# Editing a minibinder against an SDR family oxidoreductase

The target is an NAD(P)-dependent oxidoreductase of the SDR family from Gammaproteobacteria, and the sequence used may be only one domain of it. The site comprises a helix, the strand that follows it and the loop beyond.

Target sequence: MYELSTRYHQKRAFITGAASGLGKAFALELAADGFTIGLADINATNLETVSKEVKIAGGNPLIYQLDVSDKEAYKIVAEKFLADAGGIDLLFNNAGVGDGGAFEAYALENYEWMININQLGVLYGCWYFIPAMKQQKSGHILNTASAAAIGC

Starting binder, 64 residues: VETILLVLAKLLKKAKKKAKIFAEEITFDGDRTTIIIFYKDEDGNRKKTTITLNEDDEIIEEEE

The binder's N-terminus and helix 1 rest on target C126, W127, I130 and P131, while its strand 1 pairs with the target strand from G139 to N143. Below, residues numbered above 100 are the target's and the rest are the binder's. Each round edits the working design, the best so far. All structures are computed, and each effect comes from comparing predicted complexes rather than from measurement.

## The helical face and the end of strand 1

Round 1 makes V1F, where valine lies against target W127, I130 and P131. Carrying this edit, the binder is predicted to bind like the working design, so valine stays. Phenylalanine meets the same residues, suggesting that valine already covers this hydrophobic patch adequately.

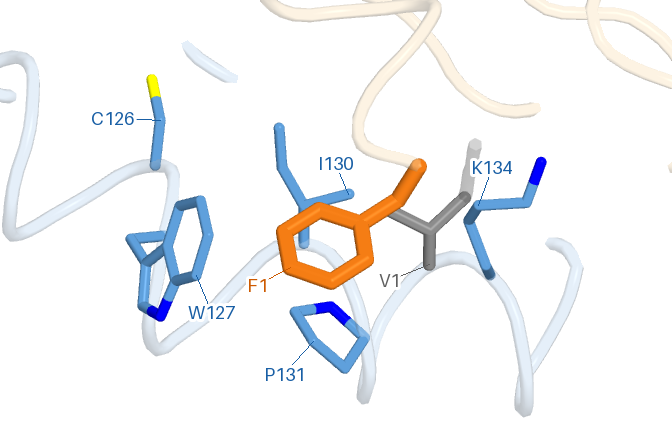
V1F beside target W127, I130 and P131, with the old side chain gray, the new one orange and target residues blue. The close-ups each come from a single predicted structure, whose polar contacts are dashed; a bond that most other predictions lack is treated as absent in the text.

Round 2 applies L5I+F28Y+D31E. L5 contacts C126 and W127, F28 nestles among I130, M133, K134 and S138, and D31 forms a salt bridge with K137. Predicted binding is worse than that of the working design, and the edits are dropped. I5 trades C126 for L123, Y28 loses I130 and S138, and E31 loses the salt bridge. Any of these changes could contribute.

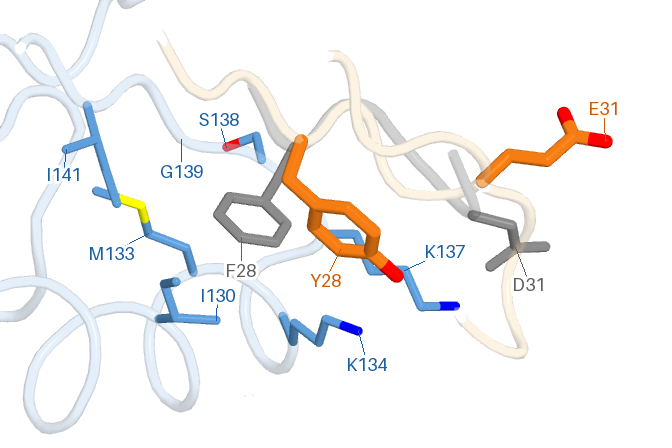
F28Y and D31E with target I130, M133, K134, K137 and S138.

Round 3 tests R46W, on strand 3, where arginine has no lasting contact with the target. Modelled binding persists unchanged, and R46 remains. Tryptophan finds no partner either, which probably explains the indifference.

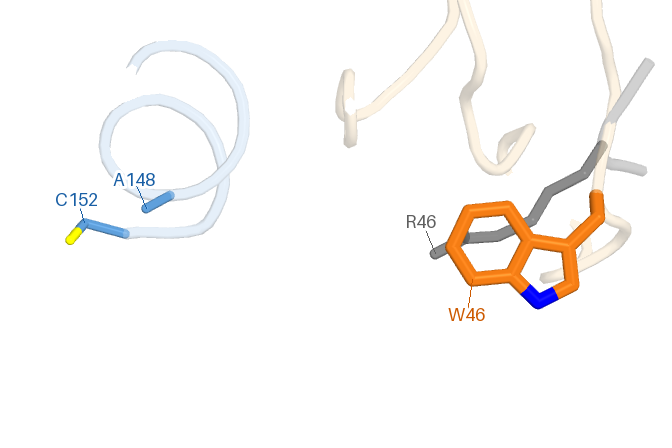
R46W with target A148 and C152.

Round 4 makes I4Y, replacing a helix residue that leans on I130. The binder bearing it is predicted to perform like the working design, which keeps I4. Tyrosine also reaches just I130, so its ring seems to add little.

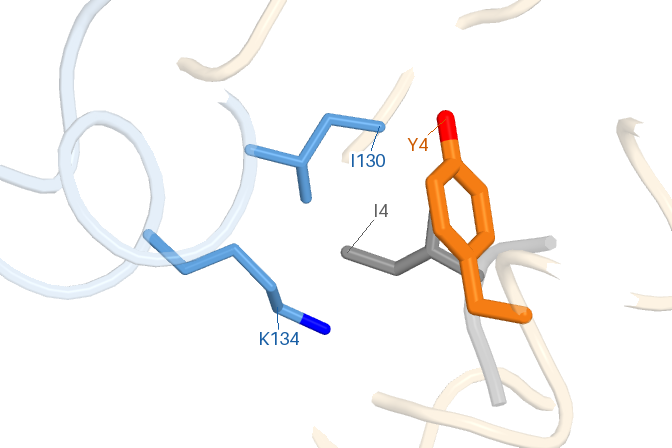
I4Y with target I130 and K134.

Round 5 tries F28L, removing the ring that sits among I130, M133, K134 and S138. The binder is expected to bind as before, and F28 stays. Leucine gives up I130 and S138 but keeps M133, K134 and the backbone hydrogen bond to G139, which apparently suffice.

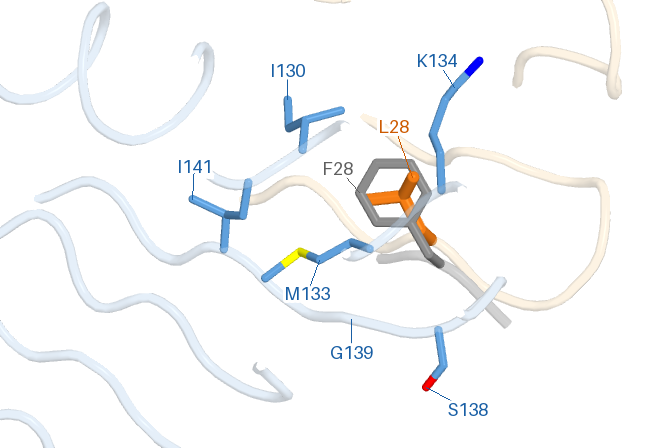
F28L with target I130, M133, K134, S138 and G139.

Round 6 combines E24L+F28A+D31L. E24 hydrogen-bonds with N143, F28 occupies its hydrophobic niche, and D31 pairs with K137. Predicted binding is far worse, and the set is discarded. The binder can no longer be placed with confidence, so its new contacts are unknown. Removing polar partners and hydrophobic bulk together plausibly weakens the whole strand, but no single edit can be blamed.

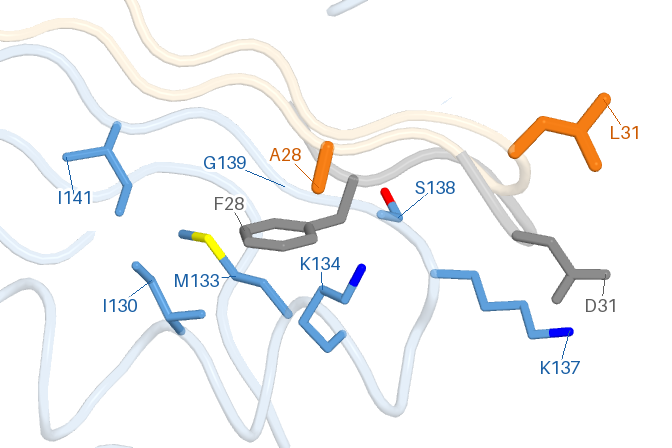
F28A and D31L with target I130, M133, K134, K137 and G139.

## The paired strands

Round 7 makes E25T, where glutamate lies across H140 and L142. Predicted binding improves, and this becomes the working design. Threonine keeps those partners, while new packing appears elsewhere: F22 on A148, A23 on A149 and F38 on C152. A short, uncharged side chain well suited to a strand may let the binder settle closer to the target's loop.

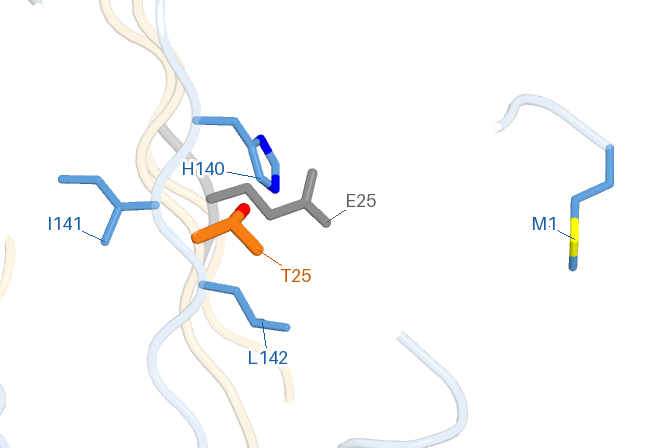
E25T with target H140, I141 and L142.

Round 8 applies L12Y+T25I+F28Y. L12 has no stable target contact, T25 rests on H140 and L142, and F28 sits in its niche. This binder is predicted to fall far short of the working design and is set aside. Y12 reaches I150, I25 loses H140, and Y28 keeps the old partners. The binder shifts, separating F22 from A148, A23 from A149 and L5 from C126. Added bulk may displace it, though the edits cannot be disentangled.

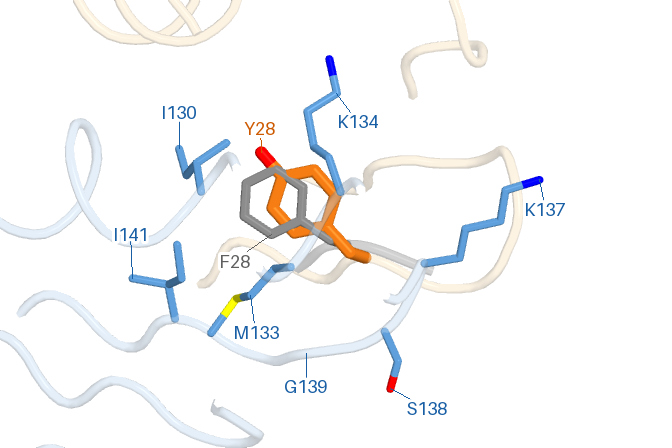
F28Y with target I130, M133, K134, S138 and G139.

Round 9 tests L5I+F22I+I26F. L5 touches C126 and W127, F22 packs against A148 and bonds through its backbone to A145, and I26 both packs and pairs with I141. Carrying these edits, the binder is predicted to match the working design, which stands. I5 now contacts only L123, while I22 adds A149, F26 adds C126 and F28 reaches I141. With the backbone bonds intact, gains and losses may cancel.

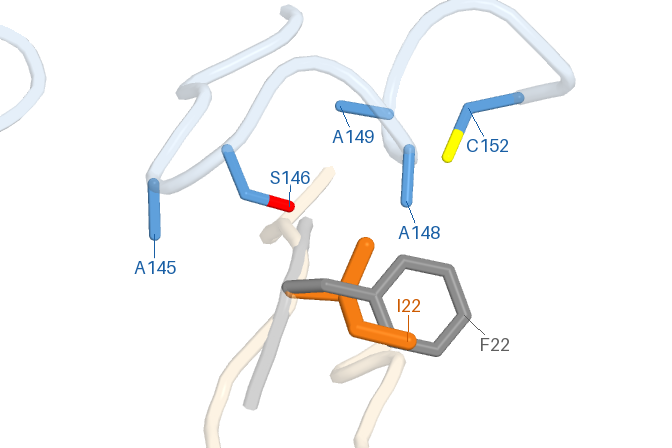
F22I with target A145, A148 and A149.

Round 10 makes L12I+F22I+E24S. L12 is out of steady contact and F22 meets A145 and A148. E24 by now rests on N143 and hydrogen-bonds to it only through the backbone. Predicted binding is better than that of the working design, and all three edits are carried forward. S24 adds a further hydrogen bond to N143, I22 moves from A148 to A149, A23 loses its packing on A149, and I12 remains unengaged. A small hydroxyl suits asparagine's amide and could explain the gain, but E24S is not tested alone.

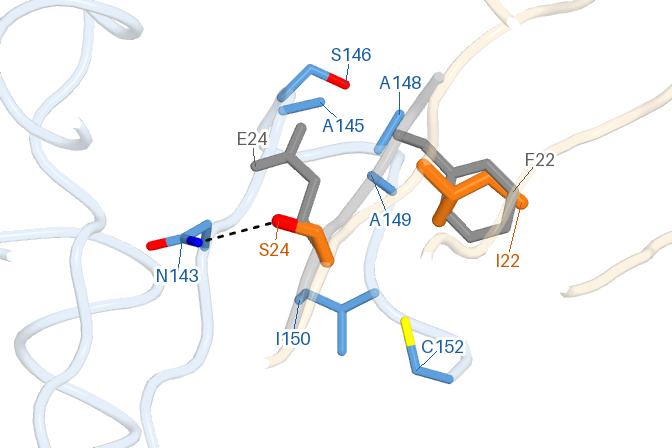
F22I and E24S with target N143, A145, A148 and A149.

Round 11 tries I59V, at a loop position with no persistent target contact. Computed binding holds level, and I59 is retained. Valine is equally detached, so the lost methyl group presumably goes unnoticed.

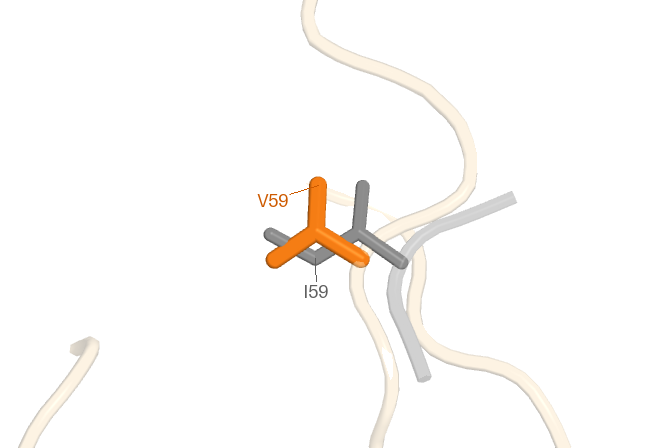
I59V, with no target residue near enough to be drawn.

Round 12 applies I21W+T25L+D29V. I21 grazes A145, T25 sits on H140 and L142, and D29 grazes K137. The binder bearing them is predicted to underperform the working design, so none is kept. W21 and V29 remain marginal, while L25 loses L142 and only brushes H140 and I141. The binder shifts, bringing T27 against H140 and F28 against I141. As in round 8, a larger residue at 25 may fit poorly, although it is not the only change.

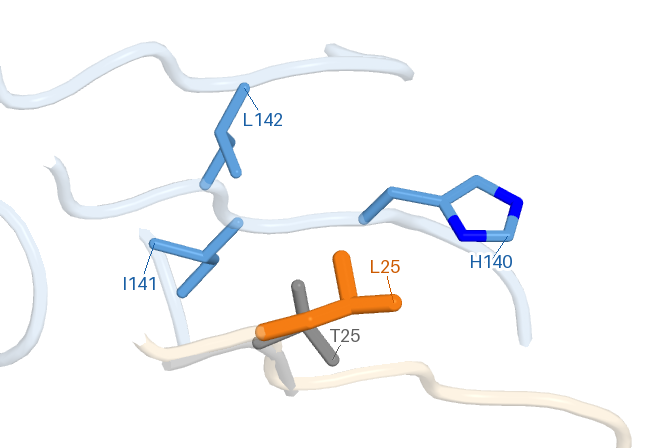
T25L with target H140, I141 and L142.

Round 13 makes I26L, where isoleucine packs and pairs with I141. The binder is expected to bind like the working design, which keeps I26. Leucine preserves both interactions, and F28 also reaches I141. Together with round 9, this suggests that several hydrophobic shapes fit here.

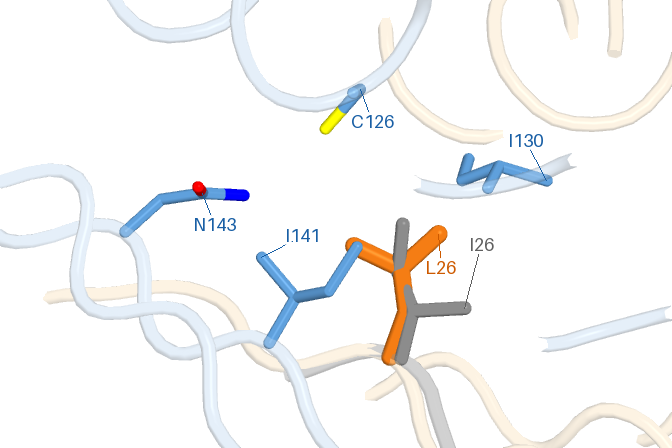
I26L with target C126, I130, I141 and N143.

## The target's loop and the flanking contacts

Round 14 tests I21P+I22F+A23E. I21 skims A145, I22 bonds to A145 and packs against A149, and A23 lightly touches L142, N143, A145 and C152. Predicted binding is worse, and the edits are rejected. P21 stays marginal, E23 lies on L142, and F22 loses both the backbone bond and the packing. Phenylalanine made that bond in earlier designs, so the neighboring proline or glutamate may be distorting the strand.

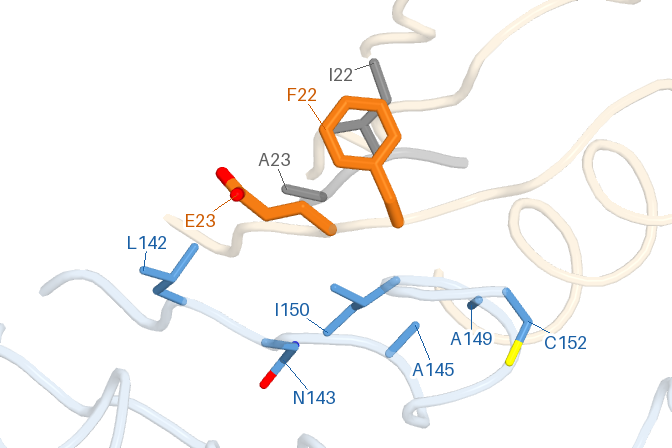
I22F and A23E with target L142, N143, A145, A149 and I150.

Round 15 combines I21M+A23G+F38I. I21 and A23 make only glancing contacts, and F38, on strand 2, rests on C152. Modelled binding deteriorates, and the working design stands. M21 and G23 still make only light contact, and I38 keeps C152, so the contacts do not explain the decline. Glycine may loosen the strand, or isoleucine may cover less than the ring did.

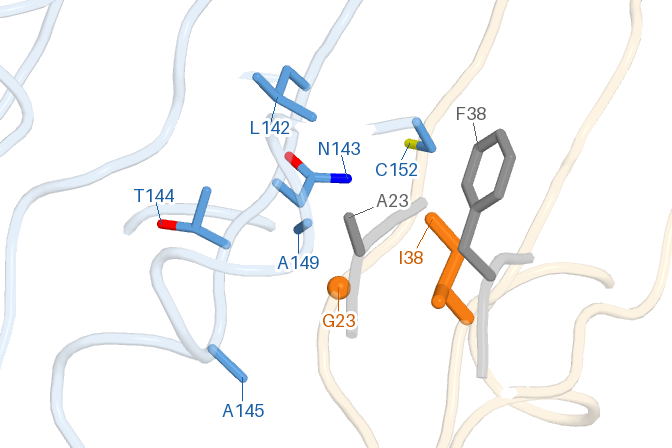
A23G and F38I with target N143, T144, A145, A149 and C152.

Round 16 makes I22L, where isoleucine bonds to A145 and contacts A149. This binder is predicted to perform like the working design, and I22 stays. Leucine loses A149 but holds the backbone bond, which appears to matter more than side-chain shape.

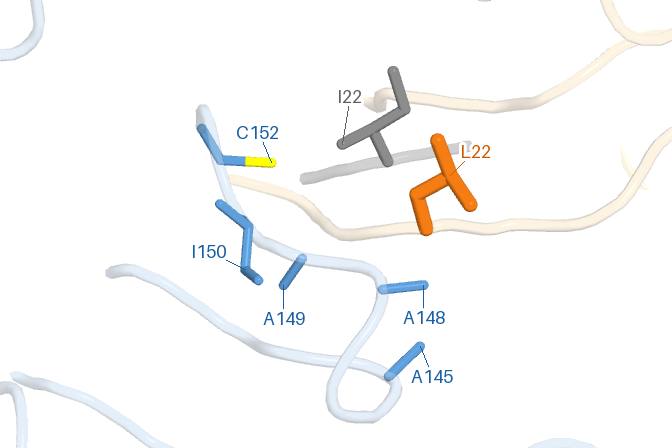
I22L with target A145, A148 and A149.

Round 17 applies L5I+T25I+T27V. L5 lies on C126 and W127, T25 on H140 and L142, and T27 hydrogen-bonds to H140. Carrying these edits, the binder is predicted to bind worse, and they are not adopted. I5 adds L123 and F28 reaches I141, but I25 loses H140 and V27 can only pack against it. Removing both hydroxyls beside the histidine is a plausible cost, though no edit is isolated.

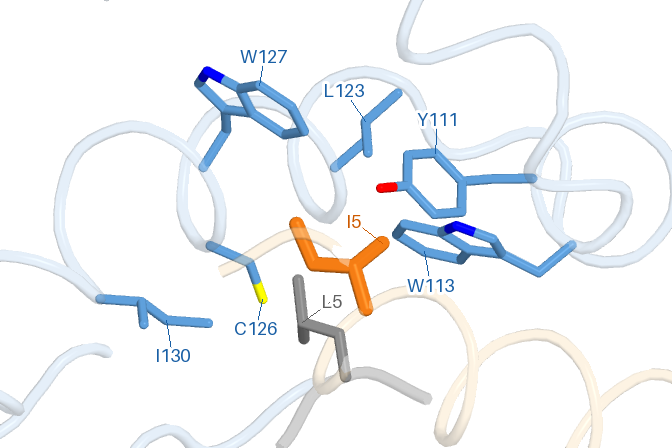
L5I with target L123, C126, W127 and I130.

## What the target asks of a binder

The best design is that of round 10, carrying L12I+F22I+E24S+E25T. It is predicted to bind far better than the starting binder, with a confidently modelled interface.

Final binder: VETILLVLAKLIKKAKKKAKIIASTITFDGDRTTIIIFYKDEDGNRKKTTITLNEDDEIIEEEE

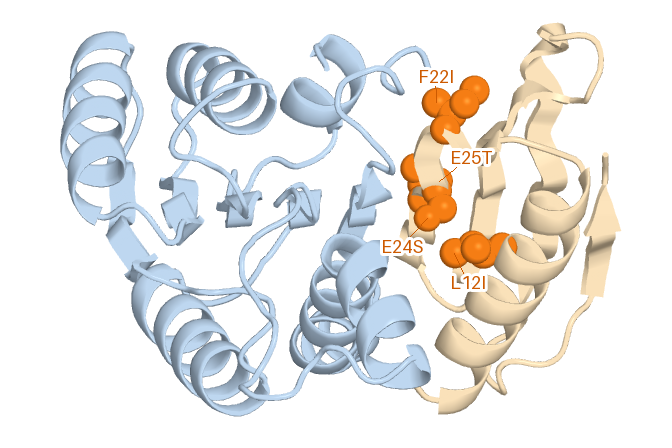
The final complex, with the target pale blue, the binder pale orange and side chains that differ from the start as orange spheres.

The predictions favor a binder strand that runs along the target's, with backbone bonds from positions 22, 24, 26, 28 and 30 to A145, N143, I141, G139 and K137. Its side chains are best small and polar at 24, 25 and 27: serine facing N143 and threonines beside H140. Threonine at 25 is the only gain traced to a single edit. Positions 22, 26 and 28 suit hydrophobic residues, and each accepts leucine.

Around this strand, the favored design places hydrophobic residues at 1, 4 and 5 over the C126 to P131 patch, F38 on C152, and aspartates at 31 and 57 opposite K137 and K134. Larger rings at 1 or 4 bring no predicted benefit, nor do the edits at 46 and 59.

The changes to avoid are known only from combinations: larger hydrophobic residues at 25, proline at 21, glycine or glutamate at 23, tyrosine or alanine at 28, and loss of the polar partners of N143, H140 and K137.